Researcher: The target is an HTH hxlR-type domain-containing protein from Actinomycetota, possibly just one domain of it: MPPGTLAQRLVELERRYAVSILYASYEGCTRFNEFQQALGEIPPGTLVQRLVELERAGVLRREVRDARPPLVEYVLTGDGLRLRSVVDALAVWARA

The starting design is an 86-residue minibinder: GPPLTGEEEARQFLRRVAKTEEQYRIVLESLQAAFYQSDSERNIQFVVDASRANRDFVAGMSPRLAREADRLARRAERKLARKRAQ

Here is the predicted structure of the unmutated complex.
């Protein structure tokens, strides 16, 4: 499936943990350890894979902050922010 | 069947997420993020395994990326050894 299509973006959101990562991002998580702590027992390979996929889908982007060692953050894009109402609705459903 | 080793899991991971040199570079940068942002032995072990696999898969494609992946693997190995000695 070609990247950047509607179908590709929907497939990435269908992956296990993808919506949970977005929820954590709306709550302020930007660093790998913050996502891992927020999601609990997510395997580290799965977390790396999902972050790469969400970046590829244009939902998150990597930012390298000038620090020693360099600080890498995964921040919401404008497209990622537009998904908030969808993720909020899922969160309401999940609390029921 | 028996559970996969960490190395086998790391190789399967890379096959799922990368085909091109650019995709291997992105994975390597994400592994660097995981390494610098965690002292978890589980995360460090994953970075060792995945960086070695990345090095191996990208070696014929980009010697430069292979060297970068190898450097991360070696740094993660040293950190893991130090953590285990504590």
């Amino acid at each position: 499936m070609p990247p950047g299509t509607l179908a590709q973006r929907l497939v990435e959101l269908e992956r296990r943990y993808a919506v949970s990562i977005l929820y954590a991002s709306y709550e302020g998580c930007t660093r790998f350890n913050e996502f891992q702590q927020a999601l609990g027992e997510i395997p580290p390979g799965t977390l790396v894979q999902r972050l790469v996929e969400l970046e590829r889908a244009g939902v998150l982007r990597r930012e390298v902050r000038d620090a020693r060692p360099p600080l890498v953050e995964y921040v919401l894009t404008g497209d990622g922010l537009r998904l908030r109402s969808v993720v909020d609705a899922l969160a309401v459903w999940a609390r029921a | 069947g028996p559970p996969l080793t960490g190395e086998e899991e790391a190789r399967q991971f890379l096959r799922r997420v990368a085909k091109t040199e650019e995709q291997y570079r992105i994975v390597l940068e994400s592994l660097q993020a995981a390494f610098y942002q965690s002292d978890s032995e589980r995360n460090i072990q994953f970075v060792v395994d995945a960086s070695r696999a990345n090095r191996d898969f990208v070696a014929g494609m980009s010697p430069r990326l292979a060297r970068e992946a190898d450097r991360l693997a070696r740094r993660a190995e040293r950190k893991l050894a130090r953590k285990r000695a504590q």

Where do they meet?

Modeller: The binder's first helix lies against target Val48, Gln49 and Arg56. Its second runs past target Arg62, Val72 and Pro69 to Arg31, Phe32 and Asn33, and its third covers target Pro44 and Gly45. All structures and binding effects here are computed predictions, not experimental measurements.

Researcher: Call the best design so far the reference, beginning with this one. What does Y36M in helix 2 do?

Modeller: It is predicted to weaken binding greatly. Binder Tyr36 rests on target Pro69, a common pairing for an aromatic ring. With flexible methionine, the variant has no reliable placement on the target.

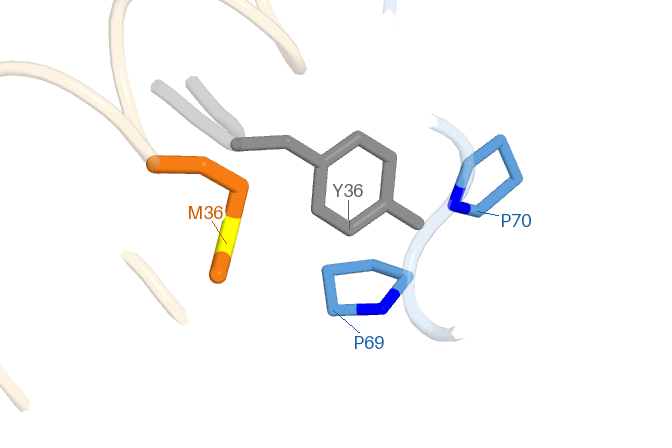
Y36M beside target Pro69 and Pro70, with the old side chain gray, the new one orange and target residues blue. Dashes in these pictures mark polar contacts in a single prediction; only those that persist from model to model count as bonds in the text.

Researcher: What about F13Y in helix 1 with A33L in helix 2?

Modeller: That variant scores far below the reference. Binder Phe13 touches target Val48 and Gln49, and binder Ala33 touches target Val72. Both mutations add bulk at a contact, but the docking becomes uncertain and neither can be singled out.

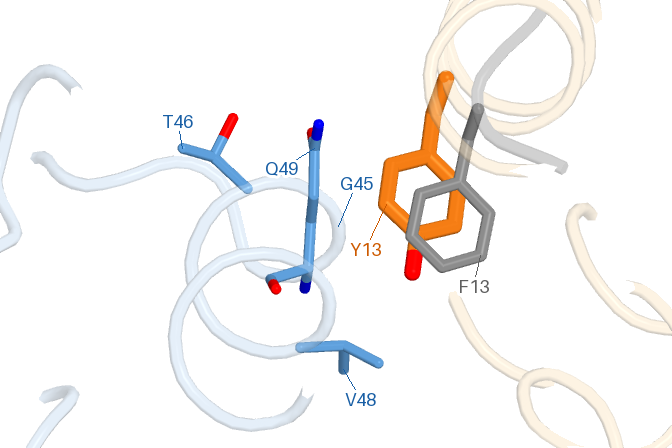
F13Y with target Gly45, Thr46, Val48 and Gln49.

Researcher: And S30V, in helix 2?

Modeller: The modelled interaction gets weaker. Binder Ser30 only grazes target Val48, Val52, Arg62 and Tyr74. Valine yields no dependable arrangement, so perhaps its branching close to the backbone fits this mostly hydrophobic spot poorly.

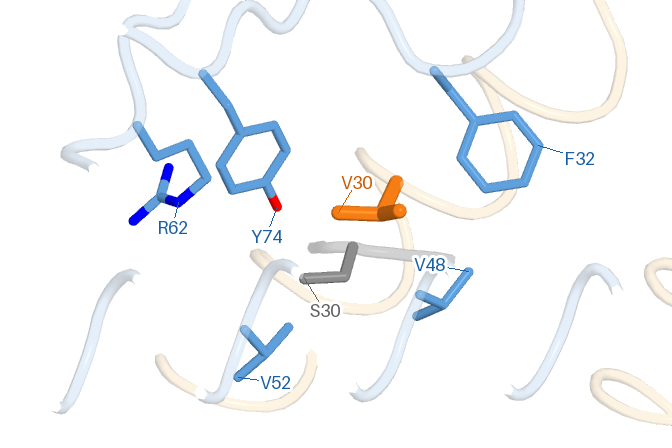
S30V among target Phe32, Val48, Val52, Arg62 and Tyr74.

Researcher: How does R42A in helix 3 fare?

Modeller: It scores about level with the reference and is not kept. Binder Arg42 lies against target Pro43 and Pro44, whereas alanine makes no lasting contact, and helix 1 rearranges some of its own contacts. The long, positive side chain appears dispensable.

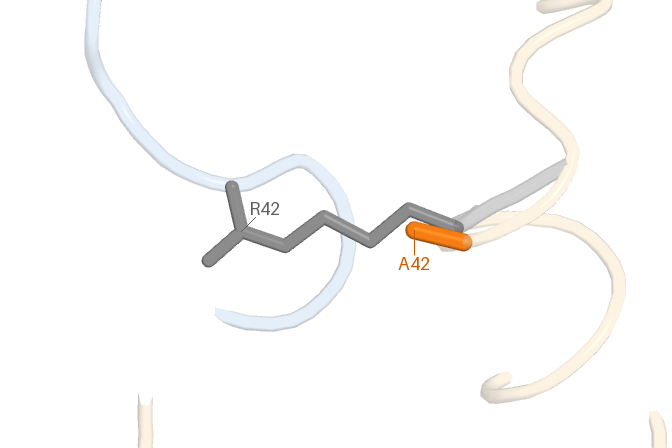
R42A, with the old binder overlaid on the new pose and no target residue near enough to draw.

Researcher: Suppose S30A and A33E go into helix 2 together.

Modeller: Predicted binding is much weaker, and the complex is poorly defined. Binder position 30 loses its hydroxyl, while position 33 brings a charge to where alanine meets target Val72. Burying a carboxylate could be costly, though the pair leaves that unproven.

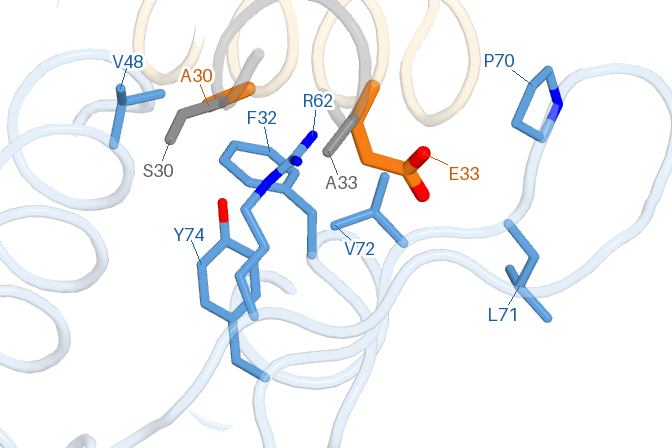
A33E and S30A near target Phe32, Val48, Val72 and Tyr74.

Researcher: What of R16S in helix 1 plus E29D in helix 2?

Modeller: The pair scores below the reference. Binder Arg16 hydrogen-bonds to target Gln49, and binder Glu29 forms a salt bridge with target Arg62. Both replacements are shorter and may fall short of those partners, but the variant's position is too uncertain to tell.

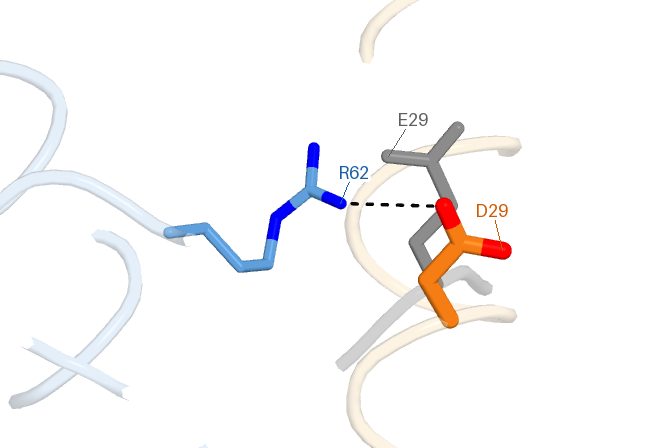
E29D with target Arg62.

Researcher: Back at binder position 36, what does Y36W give?

Modeller: It is predicted to weaken binding. Tryptophan offers a larger ring than tyrosine for target Pro69, yet no clear binding mode emerges. Being aromatic is apparently not enough here.

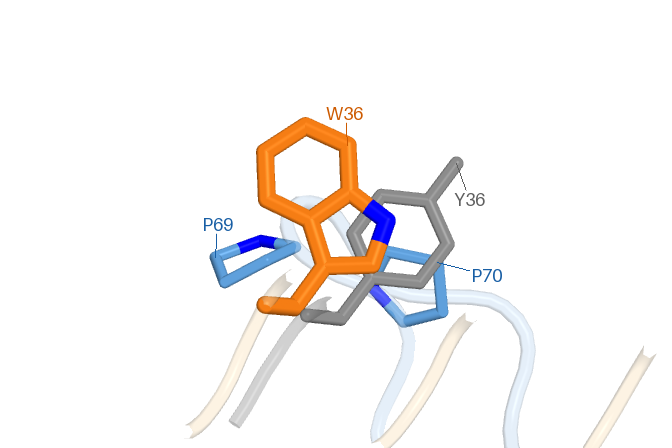
Y36W next to target Pro69 and Pro70.

Researcher: What about Q37E in helix 2 with R42E in helix 3?

Modeller: The modelled interaction gets stronger, and this variant becomes the reference. Binder Gln37 hydrogen-bonds to the backbone of target Phe32 and Val72, while Glu37 bonds to that of Phe32 and Asn33. Binder Glu42 still touches target Pro44 but lets go of Pro43. A carboxylate is a good acceptor for backbone NH groups, and added negative charge may suit this arginine-rich face, but the credit belongs to the pair.

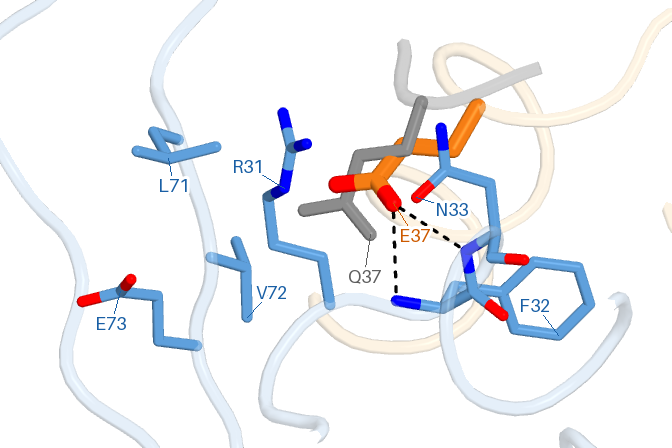
Q37E with target Arg31, Phe32, Asn33 and Val72.

Researcher: What if that position then changes again, with E37R?

Modeller: It scores far below the new reference, with no trustworthy docking. Arginine cannot accept the hydrogen bonds that binder Glu37 takes from the target backbone, and it brings positive charge near target Arg31. Both probably count against it.

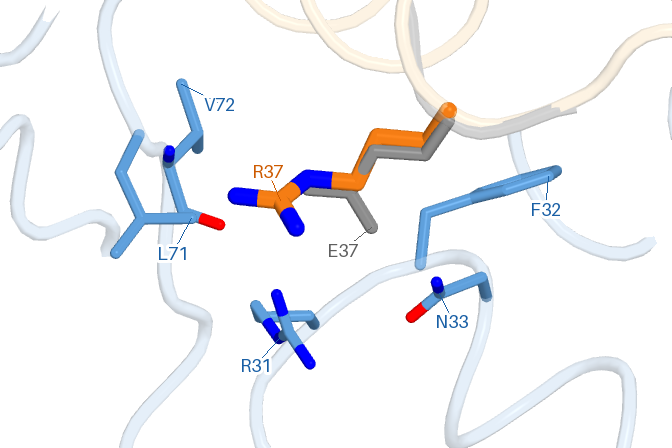
E37R, overlaid on the earlier design's pose, near target Arg31, Phe32 and Asn33.

Researcher: And Y36E, in helix 2?

Modeller: Predicted binding is essentially unchanged, so the reference stays. Binder Glu36 rests on target Pro69 as tyrosine does, so a ring is not required in this design. The contacts don't explain why glutamate is tolerated when methionine and tryptophan are not, though those variants come from the starting design.

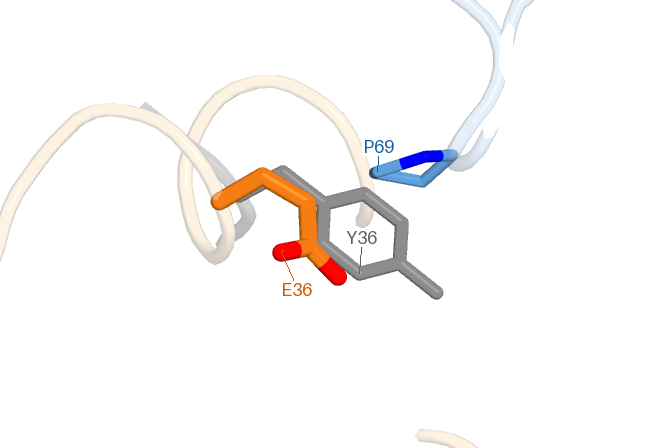
Y36E against target Pro69.

Researcher: How about F13L in helix 1 with A18R in the following loop?

Modeller: Together they are predicted to weaken binding. Binder Phe13 lies on target Gln49 and Val52 in this reference, and leucine touches Val48 and Gln49 instead. Binder Ala18 skims target Arg56, while Arg18 finds no stable partner. Binder Arg16 also loses a salt bridge to target Glu53. The smaller side chain at 13 or the positive charge at 18 could be responsible.

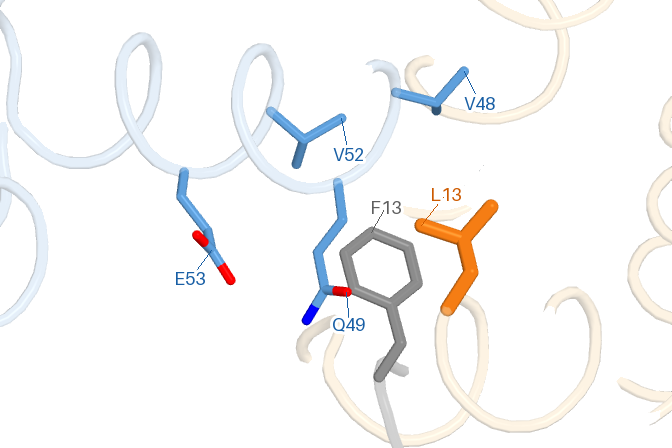
F13L with target Val48, Gln49, Val52 and Glu53.

Researcher: What happens with I26F and A33L, both in helix 2?

Modeller: The modelled interaction gets much weaker, and the binder has no settled position. Binder Ile26 only brushes target Glu55 and Arg62, while binder Ala33 sits against target Val72. This echoes the earlier loss with A33L and suggests limited room there, although that mutation never appears alone.

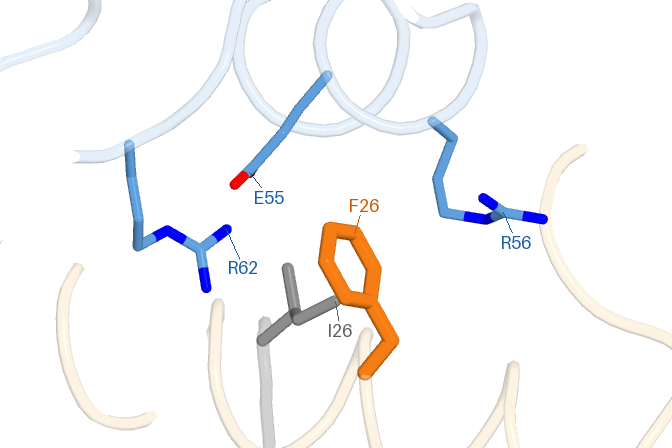
I26F near target Glu55, Arg56 and Arg62.

Researcher: And F13Y by itself?

Modeller: It scores far below the reference. Binder Phe13 contacts target Gln49 and Val52, and adding a single hydroxyl leaves the docking unresolved. That polar group may lack room or a hydrogen-bond partner. It also means the earlier F13Y and A33L result need not reflect the leucine.

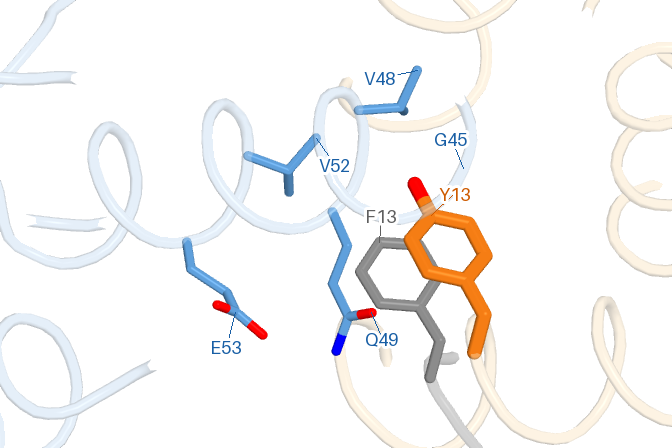
F13Y among target Gly45, Val48, Gln49, Val52 and Glu53.

Researcher: What about V17D in helix 1 with S38L in the loop after helix 2?

Modeller: Binding is predicted to weaken sharply, with no credible arrangement. Binder Val17 touches target Val52 and hydrogen-bonds through its backbone to target Arg56, while binder Ser38 lies against target Phe32. Aspartate puts charge on a hydrophobic contact and leucine may crowd the ring, so either could be the cause.

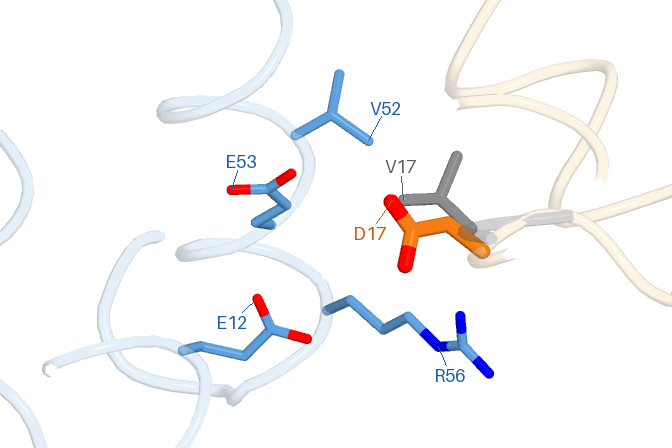
V17D, overlaid on the earlier design's pose, with target Glu12, Val52, Glu53 and Arg56.

Researcher: What does A34I in helix 2 do?

Modeller: The modelled interaction gets much stronger, and this variant is the new reference. Binder Ala34 already meets target Phe32, and isoleucine probably covers that ring more fully with its larger hydrophobic surface. The binder also shifts, moving its Phe13 from target Val52 to Gly45 and Val48, so some of the gain may come from the new seating.

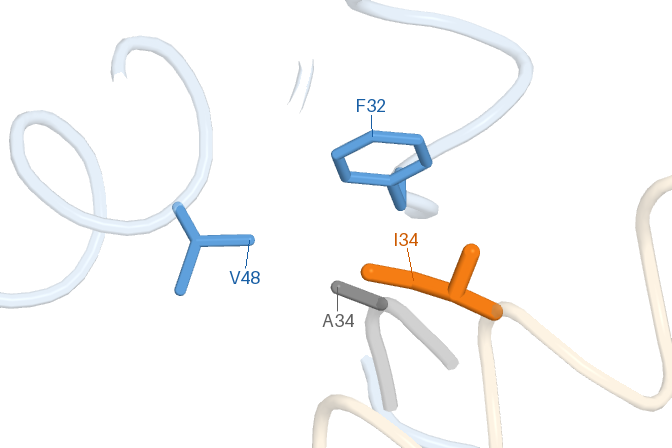
A34I with target Phe32 and Val48.

Researcher: How do E37D in helix 2 and F46Y in helix 3 fare?

Modeller: They score far below that reference. Binder Glu37 now forms a salt bridge with target Arg31 and hydrogen-bonds to target Asn33. The shorter aspartate keeps only the salt bridge. Binder Tyr46 retains phenylalanine's contacts with target Pro44 and Gly45 and adds Val48, while helix 1 loses some contacts. Lost reach at 37 is plausible, but the new hydroxyl at 46 may matter too.

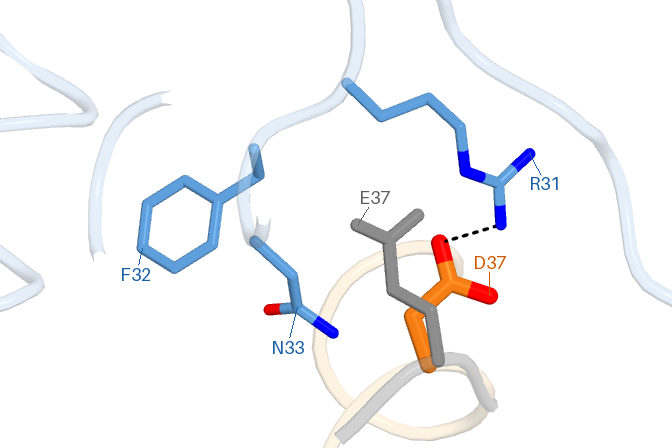
E37D beside target Arg31, Phe32 and Asn33.

Researcher: And Q23L with E37Y, both in helix 2?

Modeller: Predicted binding falls steeply, and the placement is unreliable. Binder Gln23 has only a glancing contact with target Arg56, whereas tyrosine at 37 removes the carboxylate that serves target Arg31 and Asn33. That makes E37Y the likelier cause, though it is not isolated.

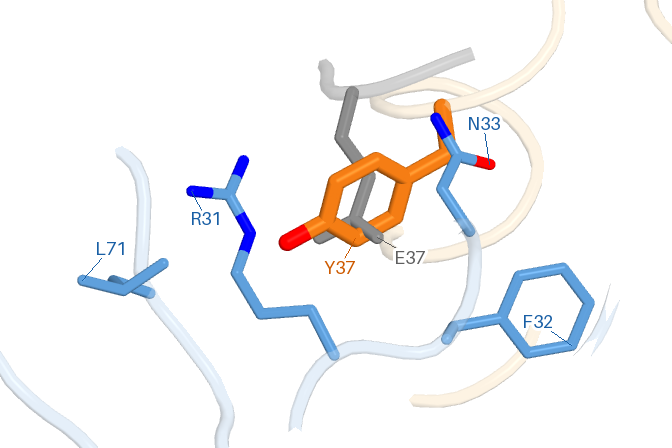
E37Y, overlaid on the earlier design's pose, with target Arg31, Phe32 and Asn33.

Researcher: What about I26E with S30L, in the same helix?

Modeller: The pair is predicted to strengthen binding and is carried forward. Binder Glu26 keeps isoleucine's packing and backbone hydrogen bond with target Arg62, and brings a complementary charge. Binder Ser30 hydrogen-bonds to target Tyr74 in the reference, and leucine trades that for packing against target Val48, Val72 and Tyr74. Leucine branches farther out than valine and may fill the space better, but the backgrounds differ and Glu26 may contribute.

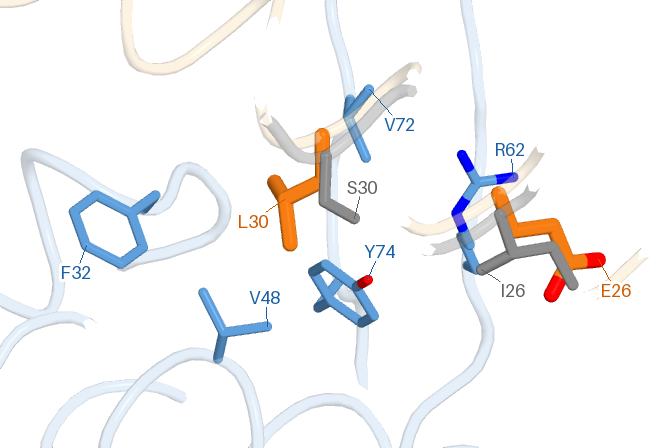
S30L and I26E with target Phe32, Val48, Arg62, Val72 and Tyr74.

Researcher: Which design is best overall?

Modeller: That last variant, carrying I26E, S30L, A34I, Q37E and R42E. It scores far above the start, and its predicted interface is confident. Its sequence is: GPPLTGEEEARQFLRRVAKTEEQYREVLELLQAIFYESDSEENIQFVVDASRANRDFVAGMSPRLAREADRLARRAERKLARKRAQ

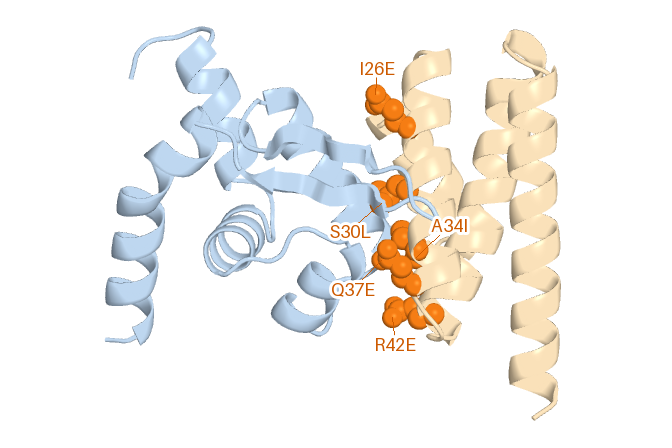
The final complex, with the target pale blue, the binder pale orange and the side chains changed from the start as orange spheres.

Researcher: So what does this target want from a binder?

Modeller: The predictions favor a hydrophobic centre on helix 2, with binder Ile34 on target Phe32, Leu30 among target Val48, Val72 and Tyr74, and small Ala33 against target Val72. Binder Phe13, Val17 and Phe46 extend that packing over the target helix running from Pro44 to Val52.

Around it they favor glutamates: binder Glu37 for target Arg31, and Glu26 and Glu29 beside target Arg62. Binder position 36 accepts tyrosine or glutamate, and position 42 seems undemanding.

They disfavor arginine at binder position 37, tyrosine at 13 and, in the starting design, valine at 30 and methionine or tryptophan at 36. On the weaker evidence of paired mutations, they also argue against bulk or charge at 33, aspartate at 17, 29 or 37, and tyrosine at 37 or 46.